# A nanobody against a Phascolarctobacterium histidine kinase

The surface this nanobody covers on its target, a histidine kinase from Phascolarctobacterium, is a hydrophobic patch formed by a helix and a neighbouring loop, with polar and charged residues around the rim.

Target sequence: MTEKVKETKVLDMEQKRADKIDKMQQFLTDNKIDCFDVQKIEDERHTTIFRSRMEVKGQILPMAVLMDDSVYIILQVQIAPQVIPEAKLPELAAAINNMNNNVRPFKFTVSEKGDFMLNACITAENNTFNPVLLNAIIGEALKFLEAQYSNIMEAIWKK

Starting nanobody: QVQLVESGGGLVQAGGSLRLSCAASGITVSRMSGGWYRQAPGKERELVAGIFSVNGNTYYADSVKGRFTISRDNAKNTVYLQMNSLKPEDTAVYYCAALIARSSEAPYWGQGTQVTVSS

Co-folded model of the target and the binder:
Amino acid sequence: MTEKVKETKVLDMEQKRADKIDKMQQFLTDNKIDCFDVQKIEDERHTTIFRSRMEVKGQILPMAVLMDDSVYIILQVQIAPQVIPEAKLPELAAAINNMNNNVRPFKFTVSEKGDFMLNACITAENNTFNPVLLNAIIGEALKFLEAQYSNIMEAIWKK
Amino acid sequence: QVQLVESGGGLVQAGGSLRLSCAASGITVSRMSGGWYRQAPGKERELVAGIFSVNGNTYYADSVKGRFTISRDNAKNTVYLQMNSLKPEDTAVYYCAALIARSSEAPYWGQGTQVTVSS
Repeated sequence: MTEKVKETKVLDMEQKRADKIDKMQQFLTDNKIDCFDVQKIEDERHTTIFRSRMEVKGQILPMAVLMDDSVYIILQVQIAPQVIPEAKLPELAAAINNMNNNVRPFKFTVSEKGDFMLNACITAENNTFNPVLLNAIIGEALKFLEAQYSNIMEAIWKK
Repeated sequence: QVQLVESGGGLVQAGGSLRLSCAASGITVSRMSGGWYRQAPGKERELVAGIFSVNGNTYYADSVKGRFTISRDNAKNTVYLQMNSLKPEDTAVYYCAALIARSSEAPYWGQGTQVTVSS
């Protein structure tokens, strides 16, 4: 019984991860979306990364969707890598908080390396993952960034 | 100590061109995000253009887009602003600035170079 329970738990985790990945891949195929490169990471959570990019005001912004053994699906967009000085964080944090109050599905942060990032965390069990919802969130992020790019750049570069 | 020294300003007729240079010392230009600002008399300093260190993405103010080009030359440790189709309203002191990730200071400033565009 104990060994059978452990084996069933391992199969459930693999099935949950595989189901999310399969649904994502099927969605991309069904919609003829071919701009994602898929990378499997040999880590404890068996992370699979769907890498792509956004074009915003003529600039290429790297984008990634991370899926692993957990119920979490992570969207990341790198708006400006390795640019933010620590001295600028207090002023920029106020601007970031204001932006975050005007959006629902994603948040802006500055990473420990000084990257200006857009992040979203979607929670779904394997059986309930809806790639149409994820795609809608990506679309909303693109629309927001297109509309706000000048304001974001001015916040990063402001004296 | 990071130091930025601008050059290349001067008097030019409308429709003309100038190239501003920002020579950096104390840091390599590949490790900084370089920016050009300008300040006209009686106005606040405004961002004109920026180039990000890692990916080389650029940003331009709407008033200069299509006319100005920011670039960098790692061998010369210099950031450039190529200014074409100059207008009298481009008259200002132009400042080079640097953003350095995780730095305790921001931004680093040059002393400025005057650009005057006559009609």

Residues are numbered sequentially along each chain, without an antibody numbering scheme. The structures and the effects of each edit are inferred from a computer model, not measured. Each variant makes one edit to the incumbent, the best nanobody so far.

## 1. Phenylalanine 52 to aspartate

Compared with the incumbent, does the aspartate version bind the target better?

Prediction: No, binding declines sharply. In CDR2, Phe52 rests against the target's Ala80, Val83, Met153 and Trp157. With aspartate, the model finds no reliable binding position, probably because a short, charged group replaces a ring in greasy surroundings.

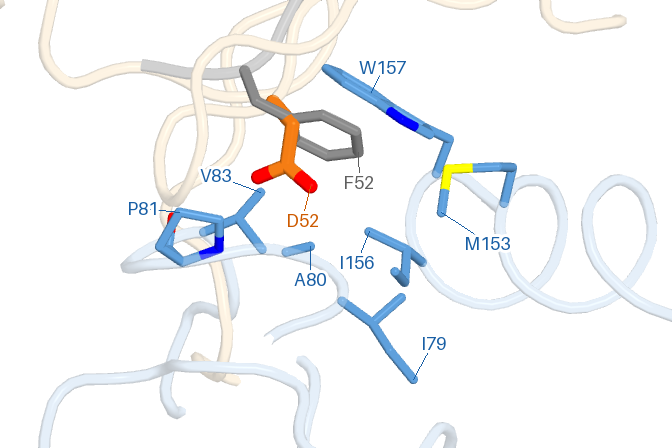
Phenylalanine 52 to aspartate, overlaid on the incumbent's pose near target Val83, Met153 and Trp157, with the old side chain gray, the new one orange and target residues blue. Only one of the repeated predictions is pictured each time, with dashes for its possible hydrogen bonds; only those that persist from model to model count as bonds in the text.

## 2. Glycine 35 to serine

Does serine here make the nanobody a better binder?

Prediction: No, a worse one. Gly35 in CDR1 only grazes target Trp157. Serine presses against that ring, and the nanobody's Ser33 gains contact with target Val83. Added contact need not help: the tryptophan may prefer the space that glycine leaves.

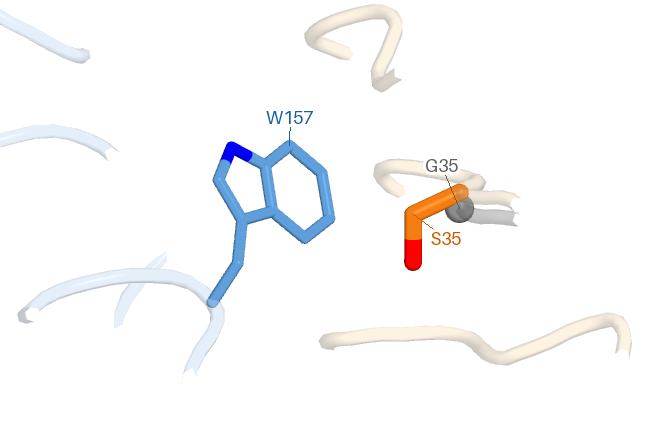
Glycine 35 to serine, beside target Trp157.

## 3. Serine 33 to phenylalanine

Is this edit favourable or unfavourable for binding?

Prediction: Strongly unfavourable. Ser33 in CDR1 lies against target Trp157. A phenyl ring might seem a natural partner for tryptophan, but the modelled complex becomes uncertain, suggesting too little room for it.

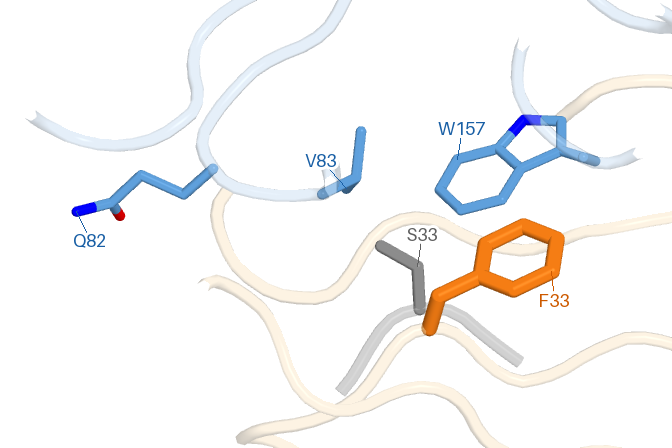
Serine 33 to phenylalanine, with target Gln82, Val83 and Trp157.

## 4. Glycine 35 to aspartate

Which way does affinity move with aspartate here?

Prediction: Steeply downward. Glycine's light touch on target Trp157 gives way to no dependable pose at all. Aspartate probably crowds the ring more than serine does, and also brings a charge that is costly to bury.

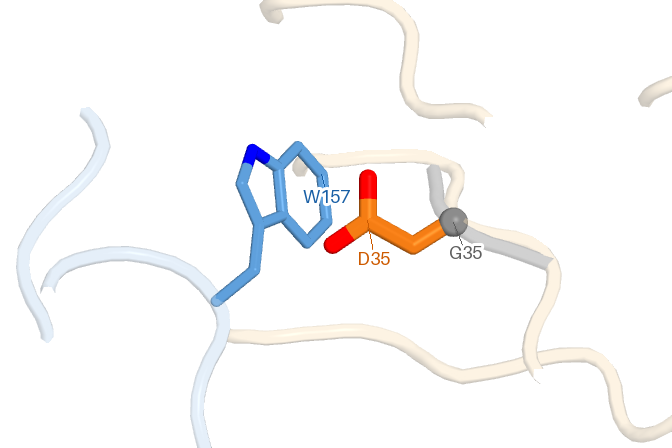
Glycine 35 to aspartate, overlaid on the incumbent's pose beside target Trp157.

## 5. Alanine 101 to leucine

Does the leucine version improve on the incumbent's binding?

Prediction: No, binding falls a long way. Ala101 in CDR3 fits against target Gln82 and Val83. The leucine variant cannot be placed with confidence, perhaps because its longer side chain pushes CDR3 off this loop.

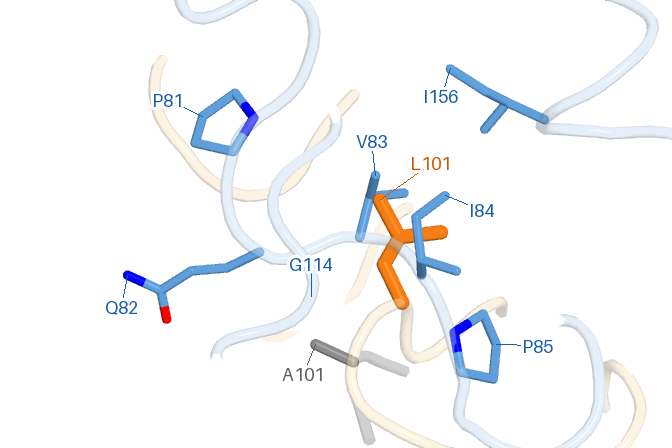
Alanine 101 to leucine, overlaid on the incumbent's pose near target Gln82, Val83 and Ile84.

## 6. Arginine 102 to tyrosine

Does tyrosine here make a better binder?

Prediction: No, a far worse one. Arg102 in CDR3 forms a salt bridge with target Glu86, hydrogen-bonds to the backbone of target Glu112 and lies along that residue and Lys113. Its own backbone pairs with that of target Ile84. Tyrosine yields no convincing complex, plausibly because it lacks the charge and flexible reach that suit this rim.

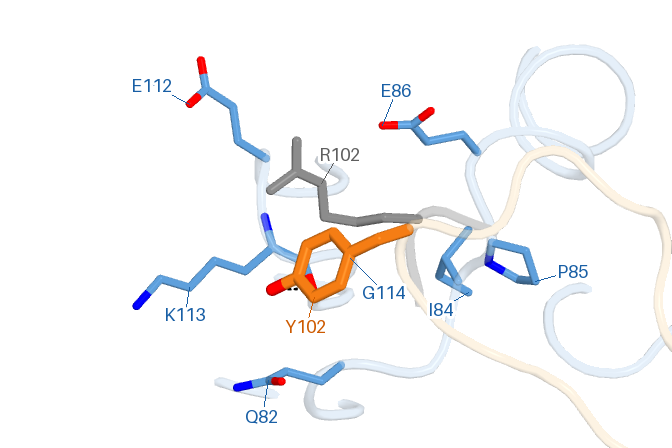
Arginine 102 to tyrosine, with target Ile84, Glu86, Glu112 and Lys113.

## 7. Phenylalanine 52 to tryptophan

Is the larger ring favourable or unfavourable for binding?

Prediction: Unfavourable. Tryptophan keeps phenylalanine's partners and adds target Ile156, while the nanobody's Leu47 reaches target Met153. However, its Ser53 loses a hydrogen bond to the backbone of target Gln82. The site seems to want a hydrophobic ring, but extra bulk may displace the neighbours.

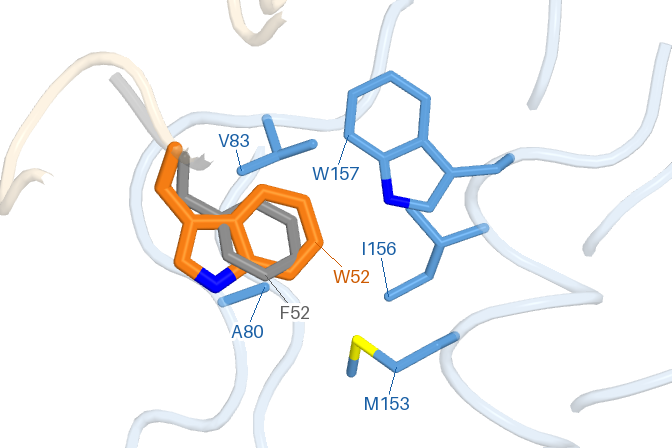
Phenylalanine 52 to tryptophan, with target Ala80, Val83, Met153, Ile156 and Trp157.

## 8. Serine 33 to asparagine

Where does affinity go with asparagine here?

Prediction: Upward. Asparagine keeps serine's contact with target Trp157, adds Val83 and hydrogen-bonds to the backbone of target Gln82, a bond that the nanobody's Ser53 gives up. A modest amide apparently reaches the loop without the crowding suspected for phenylalanine. This variant becomes the incumbent.

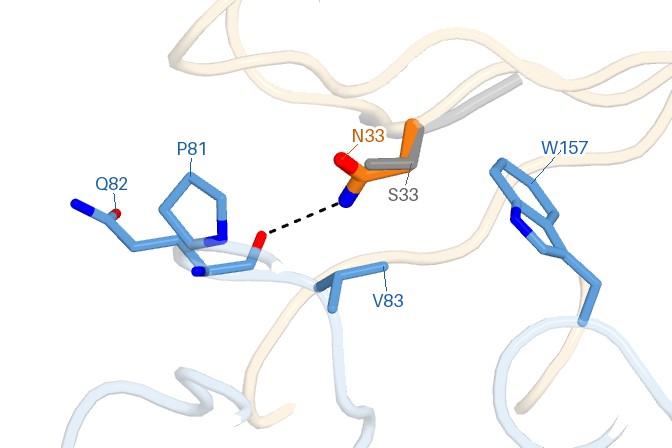
Serine 33 to asparagine, with target Gln82, Val83 and Trp157.

## 9. Alanine 101 to proline

Is binding better with proline than in the incumbent?

Prediction: No, it declines. Proline keeps alanine's contact with target Gln82 but loses Val83. The nanobody's Asn33 and Leu99 also leave Val83, and Leu99 leaves target Ile156. The rigid ring may reshape CDR3 where a small side chain fits best.

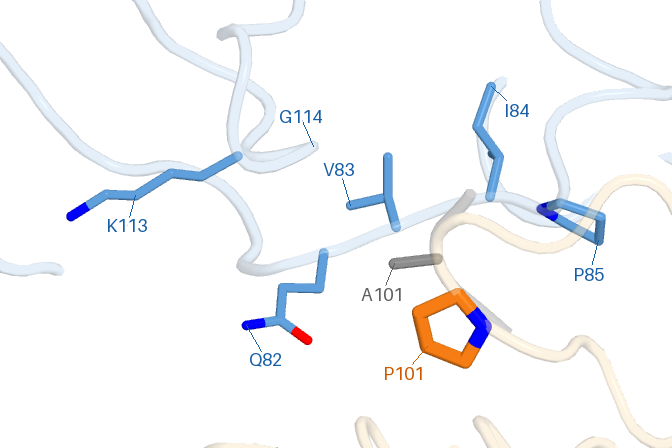
Alanine 101 to proline, with target Gln82, Val83 and Ile84.

## 10. Isoleucine 100 to tyrosine

Does this edit make the nanobody a better binder?

Prediction: No, a much worse one. Ile100 in CDR3 only brushes target Val83, Ile84 and Pro85, and tyrosine brushes Pro85 alone. The nanobody's Phe52 gains target Pro81, but Leu99 loses target Pro85 and Ile156, and Arg102 loses its backbone bond to target Ile84. Isoleucine probably helps hold its neighbours in position.

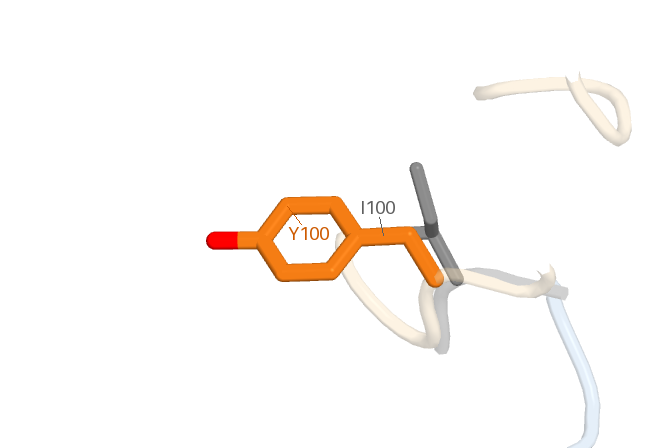
Isoleucine 100 to tyrosine, with no target residue near enough to be drawn.

## 11. Glutamate 105 to valine

Is valine here favourable or unfavourable for binding?

Prediction: Neither; it looks neutral. Both side chains at this CDR3 position merely skim target Pro85 and Ala87, so the charge appears to contribute little. The incumbent keeps glutamate.

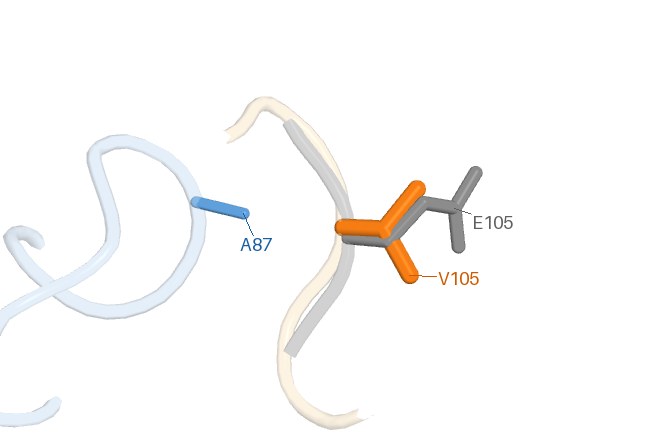
Glutamate 105 to valine, beside target Ala87.

## 12. Tyrosine 59 to glutamine

In which direction does this edit move affinity?

Prediction: Far downward. Tyr59 in CDR2 lies on the target helix at Tyr149, Ser150 and Met153. With glutamine, no trustworthy pose emerges. An amide can form hydrogen bonds, but presumably cannot replace the ring's broad, flat face.

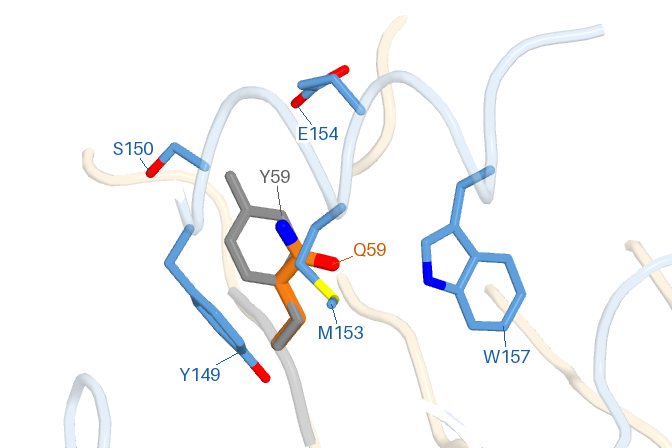
Tyrosine 59 to glutamine, overlaid on the incumbent's pose near target Tyr149, Ser150 and Met153.

## 13. Proline 107 to phenylalanine

Does the phenylalanine version bind better than the incumbent?

Prediction: Yes, binding improves. In the incumbent, Pro107 in CDR3 has no consistent target partner. Phenylalanine reaches target Lys88, Lys158 and Lys159. The nanobody's Leu99 also gains Lys88, while Ala106 loses target Pro85. Lysines offer long hydrocarbon stems and positive tips, both of which can suit an aromatic ring. This variant becomes the incumbent.

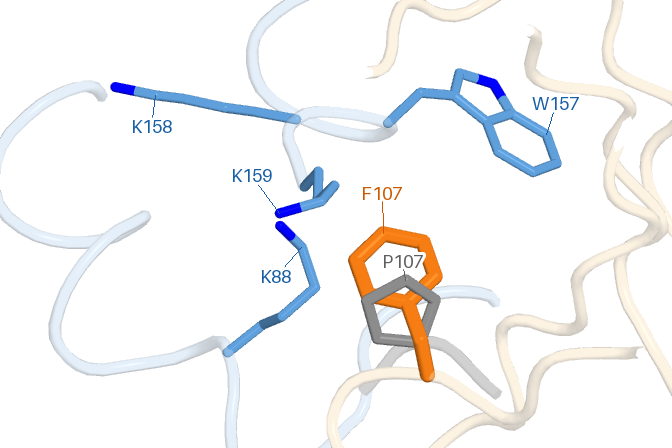
Proline 107 to phenylalanine, with target Lys88, Lys158 and Lys159.

## 14. Glutamate 105 to isoleucine

Does isoleucine here make a better binder?

Prediction: No, a far worse one. Glutamate has only glancing contact with target Pro85 and Ala87, yet isoleucine leaves the binding position unresolved. The contacts do not explain why it differs so much from valine, although valine was tried before Phe107 arrived nearby.

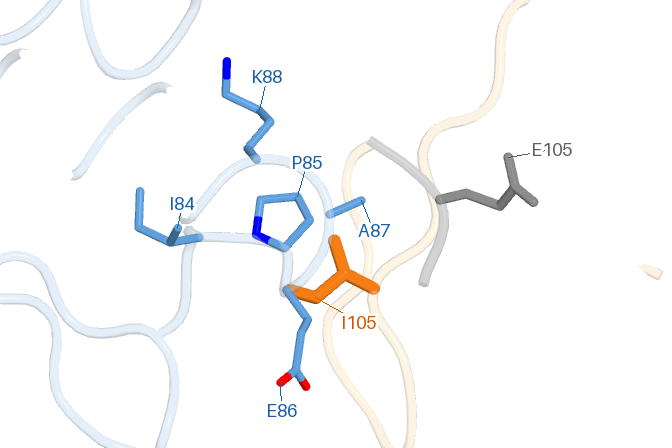
Glutamate 105 to isoleucine, overlaid on the incumbent's pose near target Pro85, Glu86 and Ala87.

## 15. Glycine 34 to arginine

Is arginine here favourable or unfavourable for binding?

Prediction: Favourable. Like glycine, arginine at this CDR1 position hardly meets target Trp157. Elsewhere, the nanobody's Tyr59 gains a hydrogen bond to target Glu154, and Asn33 loses contact with Trp157. The benefit may be indirect, since arginine's own contacts do not account for it. This variant becomes the incumbent.

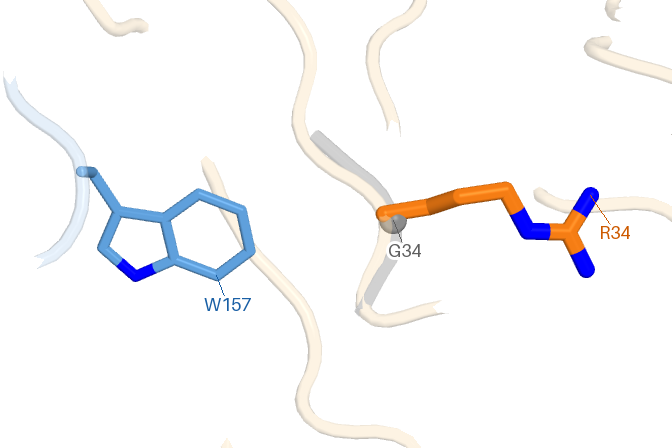
Glycine 34 to arginine, with target Trp157.

## 16. Glycine 35 to tyrosine

Which way does affinity move with tyrosine here?

Prediction: Sharply downward. Where glycine just skirts target Trp157, tyrosine prevents the model from settling on a complex. Small polar, charged and aromatic replacements all fare worse, which points to a need for empty space.

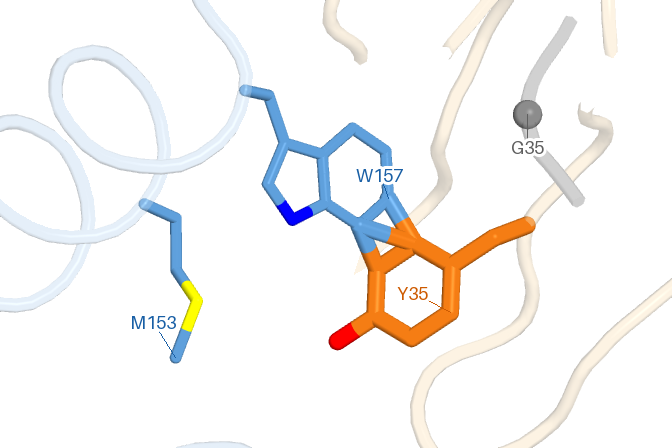
Glycine 35 to tyrosine, with target Met153 and Trp157.

## The resulting design

The best design is variant 15, which carries serine 33 to asparagine, proline 107 to phenylalanine and glycine 34 to arginine. It is predicted to bind far better than the starting nanobody, and its interface is modelled with confidence.

Final nanobody: QVQLVESGGGLVQAGGSLRLSCAASGITVSRMNRGWYRQAPGKERELVAGIFSVNGNTYYADSVKGRFTISRDNAKNTVYLQMNSLKPEDTAVYYCAALIARSSEAFYWGQGTQVTVSS

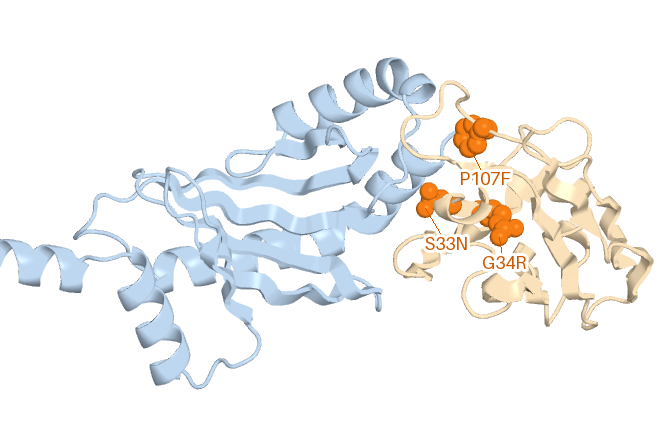
The final complex, with the target pale blue, the nanobody pale orange and the side chains that differ from the start as orange spheres.

## What this target wants from a binder

The predictions favour a close hydrophobic fit around the target's Val83, Met153 and Trp157. The nanobody supplies it through Phe52, Leu47 and Leu99, with the ring of Tyr59 along the helix. Glycine at 35 appears to leave room for the tryptophan.

Along the target's stretch from Gln82 to Ala87, they favour a compact hydrogen-bonding side chain at nanobody position 33, alanine at 101 and a CDR3 shape that lets Arg102 and Ser103 pair with the target's backbone. Arg102 is preferred to tyrosine, although its salt bridge is absent from the final model. At the edge, an aromatic ring at 107 suits target Lys158 and Lys159. Ile100 and Arg34 seem to help indirectly.

The edits predicted to weaken binding, and so the ones to avoid, add a side chain at 35, put bulk at 33, 100 or 101, stiffen 101 with proline, enlarge the ring at 52, or replace the rings at 52 and 59 with polar groups. Even the lightly engaged position 105 calls for care, tolerating valine in one design but not isoleucine in another.